The target is an ASCH domain-containing protein from Schleiferilactobacillus.

Target sequence: MQEWQLHLYQDQFDLLKAGTKTVEIRLRNSDIDKVQPMDIIHFVPAPEDGKHEVAAVVTDINTFDTFEQGLRHFPPTAVGSPAGTSVADMVQAMYKIYTPEQEAMKGVVFFTVNRIMSN

Starting nanobody, numbered sequentially along its chain: QVQLQESGGGLVQPGGSLRLSCAASGSGVIIALMGWYRQVPGKERELVATIIDNGVTMFADSARGRFTISRGNAKNTVYLQMNNLKPEDTAVYYCWSYWYRGGYSETWGQGTQVTVSS

Predicted complex (target, then binder):
């Protein structure tokens, strides 16, 4: 078992803490690819407040070539989007952070997590 | 500090069953995860199964469908029911806990031998 830290924007952090969000999306890279089922992720807000975190265990890992492919696999609320949000709108939201070129070069990973502790 | 007490290992024929138990104790701790790893000599410890406080479970592929994990009534005891045992399940089985008291820590049991042999 390995332990990791990832940052979440405050709205996503709050959804994870509430248990509504259970899936985190990242671009693949050499460090992210080391995460395995049973690892612990300590999620902290961005910007950090030095006080709050949510610890969660990784229960499943799914990789996809595109955000669209992955976003079709999960309900919007699981990935931290409002119920009824279309896949197209969620893909556009991801492209505000990442580029299609990064997606094509790296691929994406979806971490299914379960909260084990928060403060 | 968390302390783990394991029991239930032993010798069993192929196709048989064993039930492992693990009791955790500690003052002022929050136990976040409990579970079982196993180790064959010369190999790294590998996950078998875990359970979190809300009852969610996770299994290695080799255990899925044959093993179940559950909590006792007090939630500080976990059980691993192992059915349809195979010779490749022969290993030392370690109880494991991930817990919090002012910081996160993990604790391992002493291990219990499971031997599946005719």
């Amino acid at each position: 078992m390995q332990e990791w830290q990832l940052h979440l924007y405050q709205d996503q952090f709050d959804l994870l803490k509430a248990g509504t969000k259970t899936v985190e999306i990242r671009l693949r890279n050499s460090d992210i690819d080391k995460v395995q089922p049973m690892d612990i992720i300590h999620f902290v807000p961005a910007p950090e407040d030095g006080k709050h975190e949510v610890a969660a265990v990784v229960t499943d890992i799914n990789t996809f070539d595109t955000f669209e492919q992955g976003l079709r696999h999960f309900p919007p609320t699981a990935v931290g989007s409002p119920a009824g949000t279309s896949v197209a709108d969620m893909v556009q939201a991801m492209y505000k952070i990442y580029t299609p070129e990064q997606e094509a070069m790296k691929g994406v990973v979806f971490f299914t997590v379960n909260r084990i502790m928060s403060n | 500090q968390v302390q783990l007490q394991e029991s239930g290992g032993g010798l069993v024929q192929p196709g048989g069953s064993l039930r492992l138990s693990c009791a955790a104790s500690g003052s002022g701790v929050i136990i976040a995860l409990m579970g079982w790893y196993r180790q064959v000599p010369g190999k790294e410890r590998e996950l078998v199964a875990t359970i979190i406080d809300n009852g969610v479970t996770m299994f290695a592929d080799s255990a899925r469908g044959r093993f179940t994990i559950s909590r006792g009534n007090a939630k500080n005891t976990v059980y691993l029911q192992m059915n349809n045992l195979k010779p490749e399940d022969t290993a030392v089985y370690y109880c494991w806990s991930y817990w919090y008291r002012g910081g996160y820590s993990e604790t391992w049991g002493q291990g219990t031998q499971v031997t599946v042999s005719s």

Every structure and binding effect described here is computed, and none has been measured.

We begin by changing the binder's Tyr98 to Val and Tyr100 to Gly, both in CDR3, and the pair is predicted to be severely damaging. Tyr98 rests against the target's Met1, Glu3, Ile40 and Ile116 and hydrogen-bonds to its Glu3 and His42, while Tyr100 lies on target Met117. With both rings gone, no reliable binding pose emerges. Lost surface and hydrogen bonds are plausible causes, though we cannot divide the blame. The starting design remains the current lead.

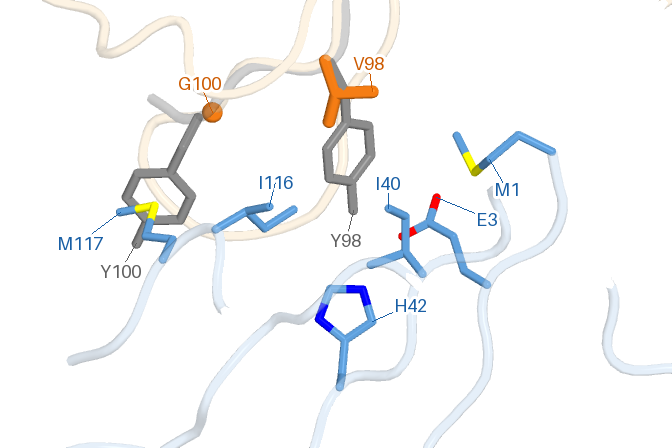
Tyr98 to Val and Tyr100 to Gly are overlaid on the earlier pose near target Glu3, His42 and Met117, with old side chains gray, new ones orange and target residues blue. These views use one predicted model apiece and draw its polar contacts as dashes; the text counts only contacts that most of the models share.

Next we take Tyr98 to Lys and Tyr104 to Phe, a variant that underperforms in silico. Lys98 forms a salt bridge with target Glu3 and still touches Met1 and Ile40, but loses Ile116 and the hydrogen bond to His42. The ring at binder position 104 keeps target His42 and Ala55, trading Met117 for Glu3, Ile40 and Ile116. Elsewhere, the binder's Asn54 gains a hydrogen bond to target Asn114, while its Leu33 and Ile52 leave target Ile116. The new polar contacts apparently fail to offset the losses, and we keep neither replacement.

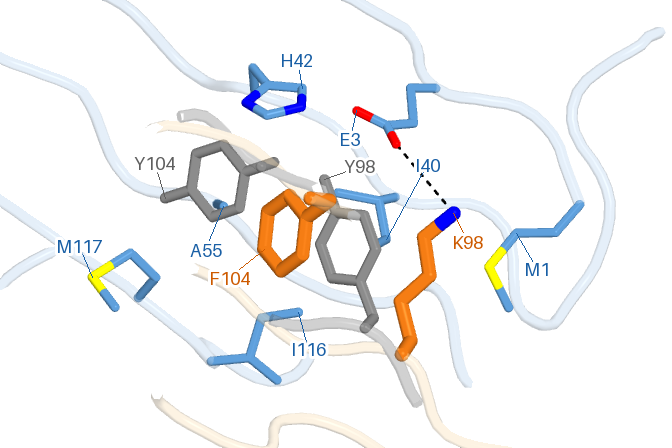
Tyr98 to Lys and Tyr104 to Phe appear with target Met1, Glu3, Ile40, His42, Ala55, Ile116 and Met117.

Now we pair Tyr104 to Phe with Ala32 to Leu, in CDR1. This step is expected to help. Ala32 touches only target Ile116, whereas the longer leucine also reaches Met117. Phe104 preserves the tyrosine's contacts with target His42, Ala55 and Met117 and adds Glu53, although binder Ile52 slips off target Ile116. Fuller coverage of this largely nonpolar patch may explain the gain, but the credit belongs to the pair. Both replacements go into the current lead.

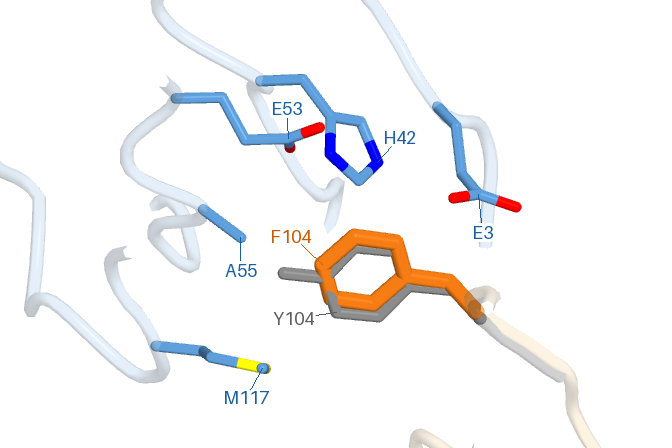
Tyr104 to Phe is shown among target Glu3, His42, Glu53, Ala55 and Met117.

From there, changing Leu33 to Phe and returning Phe104 to Tyr is predicted to be very harmful. In the current lead, Leu33 of CDR1 sits against target Ile116, and the variant has no dependable pose. Tyrosine at 104 was compatible with the starting complex, so suspicion falls on the bulky ring at 33, though this step does not isolate it.

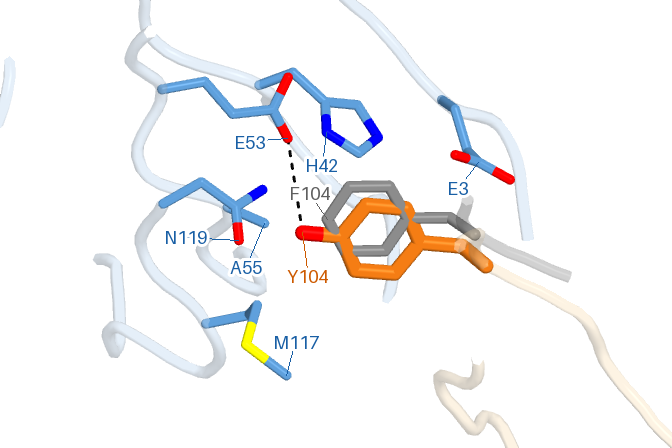
Phe104 to Tyr is seen beside target Glu3, His42, Glu53, Ala55, Met117 and Asn119.

What about Leu33 to Val on its own? That is expected to hurt badly, with no convincing complex left. Valine is hydrophobic too, but it is shorter and branches nearer the backbone. The contact with target Ile116 seems to depend on leucine's particular reach and shape, so Leu33 stays.

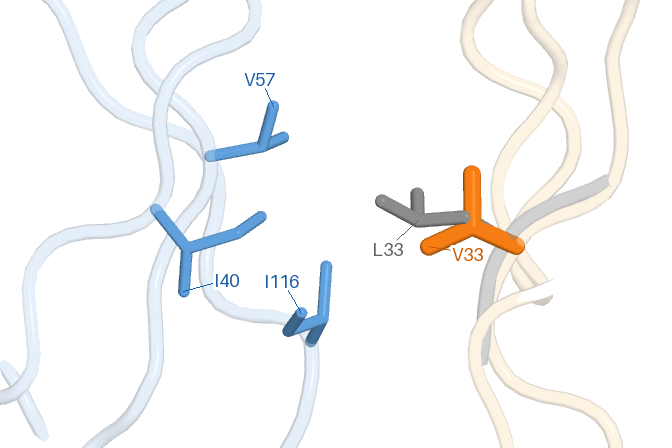
Leu33 to Val is placed on the earlier pose near target Ile40, Val57 and Ile116.

Changing Phe104 to Leu also underperforms in silico by a wide margin. The phenylalanine spreads across target His42, Glu53, Ala55 and Met117, and with leucine the binder finds no settled position. I infer that this site needs a broad, flat ring, which tyrosine and phenylalanine both supply.

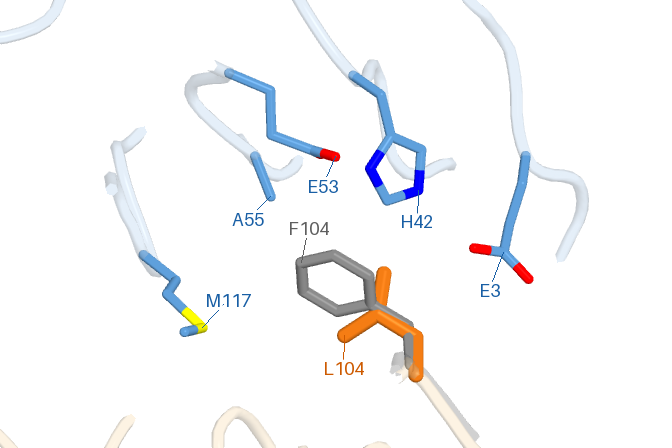
Phe104 to Leu is laid over the earlier pose with target Glu3, His42, Glu53, Ala55 and Met117.

We then combine Tyr98 to Asn with Phe104 to Tyr, and the result is predicted to be highly damaging. No trustworthy pose survives. Asparagine can form hydrogen bonds, but it is probably too small and polar to replace a ring lying against target Met1, Ile40 and Ile116. The accompanying change at 104 leaves that explanation tentative.

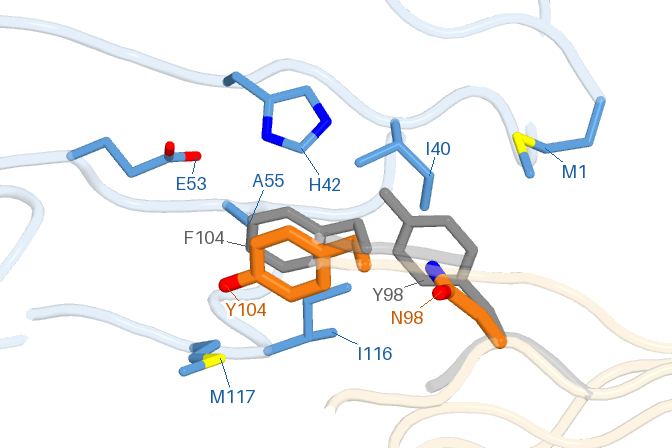
Tyr98 to Asn and Phe104 to Tyr are superimposed on the earlier pose around target Ile40, His42, Ile116 and Met117.

Alone, Tyr98 to Glu is expected to hurt severely, and the modelled complex again becomes unreliable. Glutamate removes the aromatic surface and would bring a negative charge close to the target's own Glu3. Either could contribute.

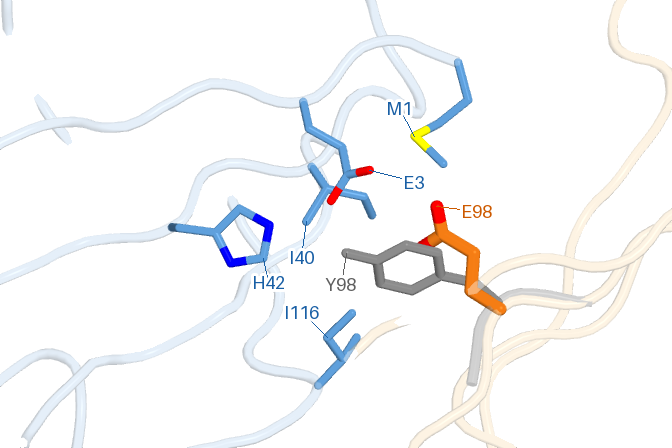
Tyr98 to Glu is drawn on the earlier pose with target Met1, Glu3, Ile40, His42 and Ile116.

Take the opposite charge, Tyr98 to Lys, this time as the only replacement. It too is predicted to be very harmful. Lysine reached target Glu3 earlier, when the binder still had Ala32, yet with Leu32 it yields no credible pose. The contacts do not explain that difference. In both settings, though, a complementary charge appears a poor substitute for tyrosine's combination of packing and hydrogen bonding.

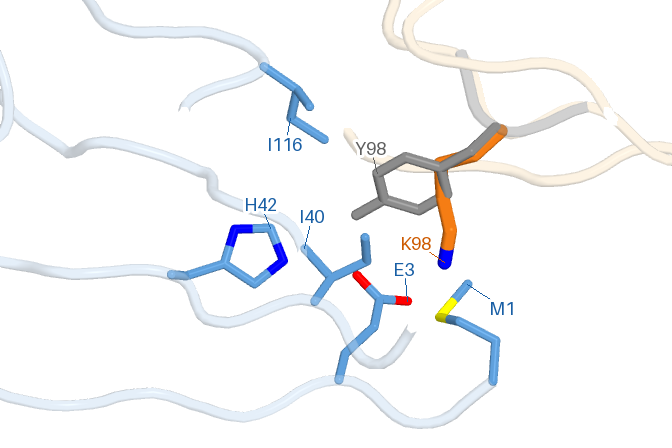
Tyr98 to Lys is set into the earlier pose beside target Met1, Glu3, Ile40, His42 and Ile116.

Our next step changes Val56 to Tyr, in CDR2, and Phe104 to His. Together they strongly underperform in silico. Val56 only grazes target Asn114, while Phe104 covers the patch around target Ala55, and the variant cannot be placed with confidence. Histidine's ring may be too small and polar, or the tyrosine may crowd its surroundings.

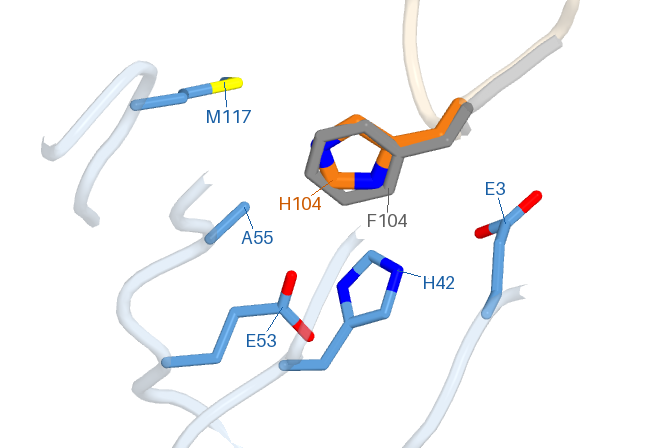
Phe104 to His is shown next to target Glu3, His42, Glu53, Ala55 and Met117.

Tyr98 to Arg, together with Phe104 to His, is predicted to be severely damaging. Arginine could in principle pair with target Glu3, but no well-defined complex forms. This step alters both binder rings that contact target His42, and the nonpolar surface lost is a likely cost.

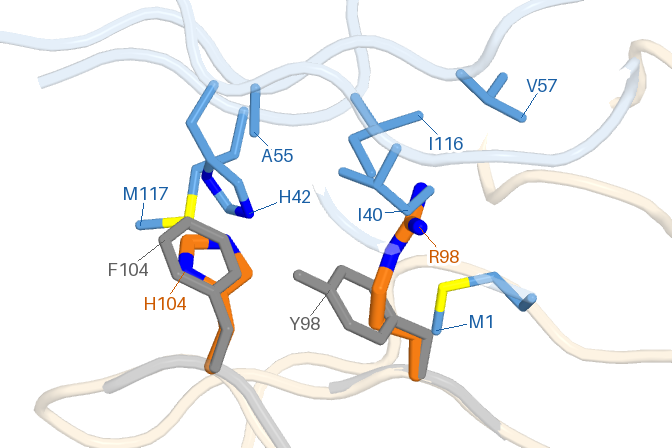
Tyr98 to Arg and Phe104 to His are mapped onto the earlier pose near target Ile40, His42, Ala55 and Met117.

Back in CDR1, we try Leu32 to Tyr, which is expected to hurt a great deal. Leucine lies against target Ile116 and Met117, whereas tyrosine leaves the pose uncertain. Since alanine and leucine both allow a modelled complex, the position may have room for an aliphatic side chain but not a long, rigid ring.

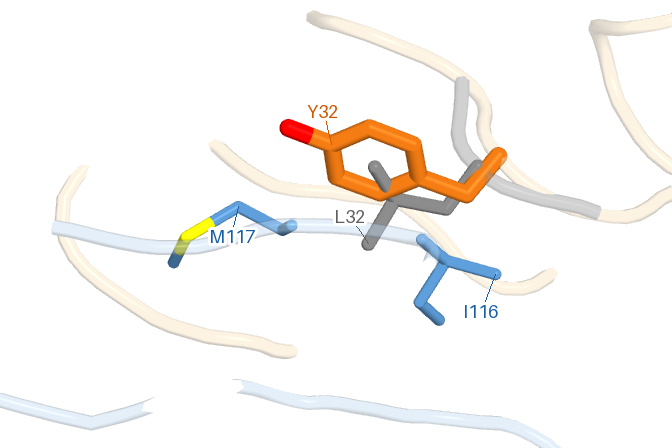
Leu32 to Tyr appears with target Ile116 and Met117.

Now come Met34 to Arg, in CDR1, and Val56 to Ile, a pair predicted to be advantageous. Neither methionine nor arginine at 34 touches the target consistently, and isoleucine at 56 brushes target Asn114 as lightly as valine does. What changes is that binder Met58 gains contact with target Val57. A small adjustment of CDR2 is possible, but the contacts do not tell us which replacement is responsible. We carry both forward in the current lead.

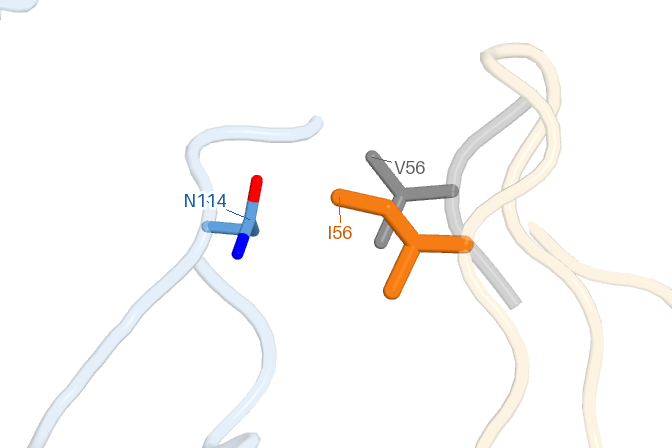
Val56 to Ile is pictured beside target Asn114.

In CDR3, changing Glu106 to Gln outperforms the current lead in silico. The glutamate lies against target Met1 but holds its negative charge near target Glu3. Glutamine, almost the same size, keeps the Met1 contact without that charge. Relief of repulsion is the natural inference, and Gln106 joins the current lead.

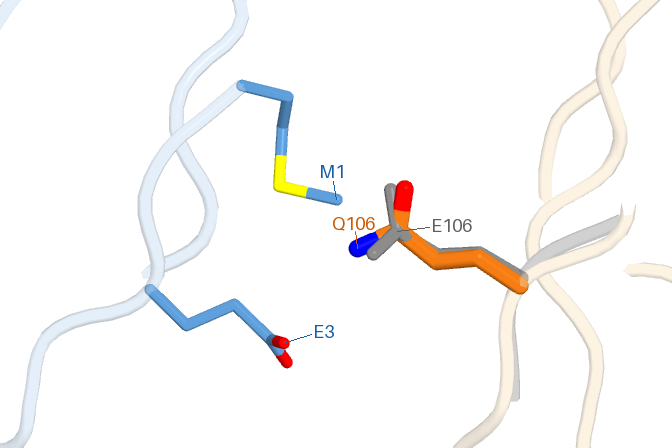
Glu106 to Gln is shown with target Met1 and Glu3.

Shortening Ile30 to Val, in CDR1, is predicted to be tolerated, with essentially no change. Ile30 rests on target Met117 in the starting design but by now only skims it, and valine makes no lasting contact. So marginal a contact apparently contributes little. With nothing gained, we retain Ile30.

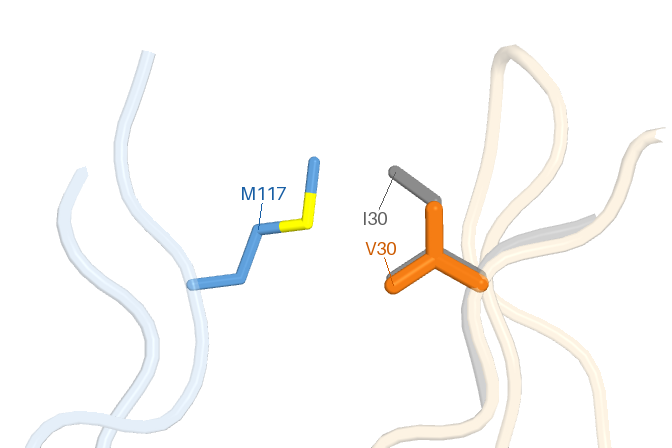
Ile30 to Val is seen near target Met117.

In CDR2, we change Ile52 to Val and Met58 to Lys, and this is expected to be very harmful. Ile52 meets target Val57 and Asn114, and Met58 lies across target Met38, Val57 and Thr59. The variant has no reliable pose. Shortening one side chain and putting a charge on the other plausibly spoils this packing, though their separate effects are unknown.

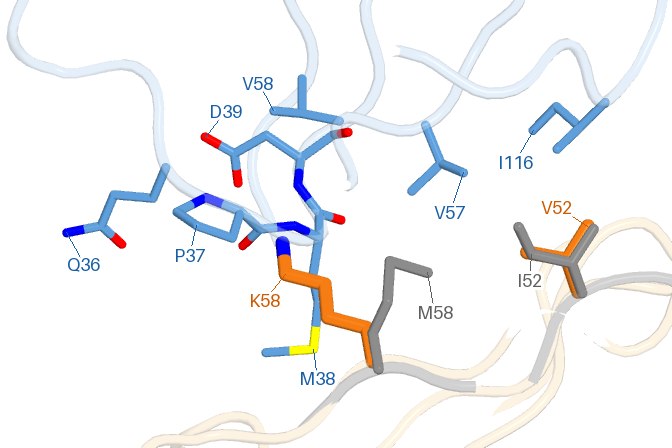
Ile52 to Val and Met58 to Lys are overlaid on the earlier pose near target Met38, Asp39, Val57 and Ile116.

Changing Leu33 to Ala and Tyr100 to Ala underperforms heavily in silico. The original side chains cover target Ile116 and Met117, respectively, and without them no convincing complex is found. Methyl groups presumably cannot reach far enough. The result agrees with the sensitivity of Leu33, but does not establish how much Tyr100 matters by itself.

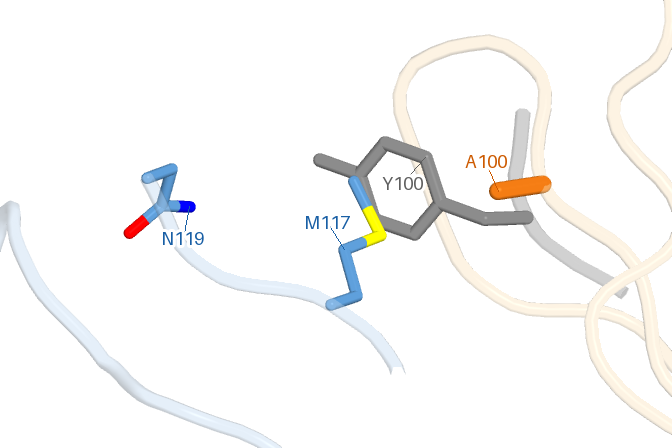
Tyr100 to Ala is placed on the earlier pose with target Met117 and Asn119.

The best design overall therefore carries Ala32 to Leu, Met34 to Arg, Val56 to Ile, Tyr104 to Phe and Glu106 to Gln. It far outperforms the starting nanobody in silico, and its interface is modelled with confidence.

Final sequence: QVQLQESGGGLVQPGGSLRLSCAASGSGVIILLRGWYRQVPGKERELVATIIDNGITMFADSARGRFTISRGNAKNTVYLQMNNLKPEDTAVYYCWSYWYRGGFSQTWGQGTQVTVSS

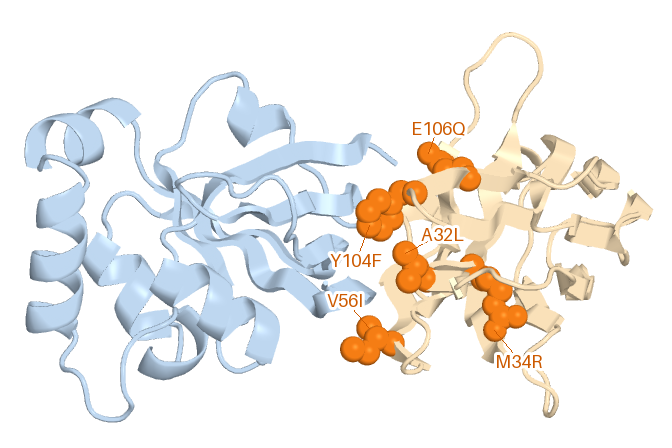
The whole final complex has the target in pale blue and the binder in pale orange, with side chains that differ from the start as orange spheres.

So what does this target want? The predictions favor close, largely hydrophobic packing on its strands, with a few well-placed hydrogen bonds. At binder position 98 they favor tyrosine, which covers target Met1, Ile40 and Ile116 while bonding to Glu3 and His42. At 104 they favor a flat ring over target His42, Glu53, Ala55 and Met117, with phenylalanine in the best design. Around target Ile116 and Met117, they favor leucines at binder positions 32 and 33, accompanied by Tyr100. Near target Glu3, they prefer neutral glutamine to glutamate at 106.

The rest of the modelled interface is less tested. Binder Ile52 and Met58 cover target Val57 and its neighbors, and binder Leu47 and Thr50 meet target Met38. Binder Trp96 lies against target Met1, whose backbone hydrogen-bonds to the framework's Tyr37.

The predictions argue against charged or small residues at 98, leucine at 104, tyrosine at 32 and a shorter side chain at 33. On evidence from paired replacements only, they also discourage phenylalanine at 33, histidine at 104, and trimming Ile52 while charging position 58. Above all, they favor keeping the snug hydrophobic fit while removing like charge beside the target's Glu3.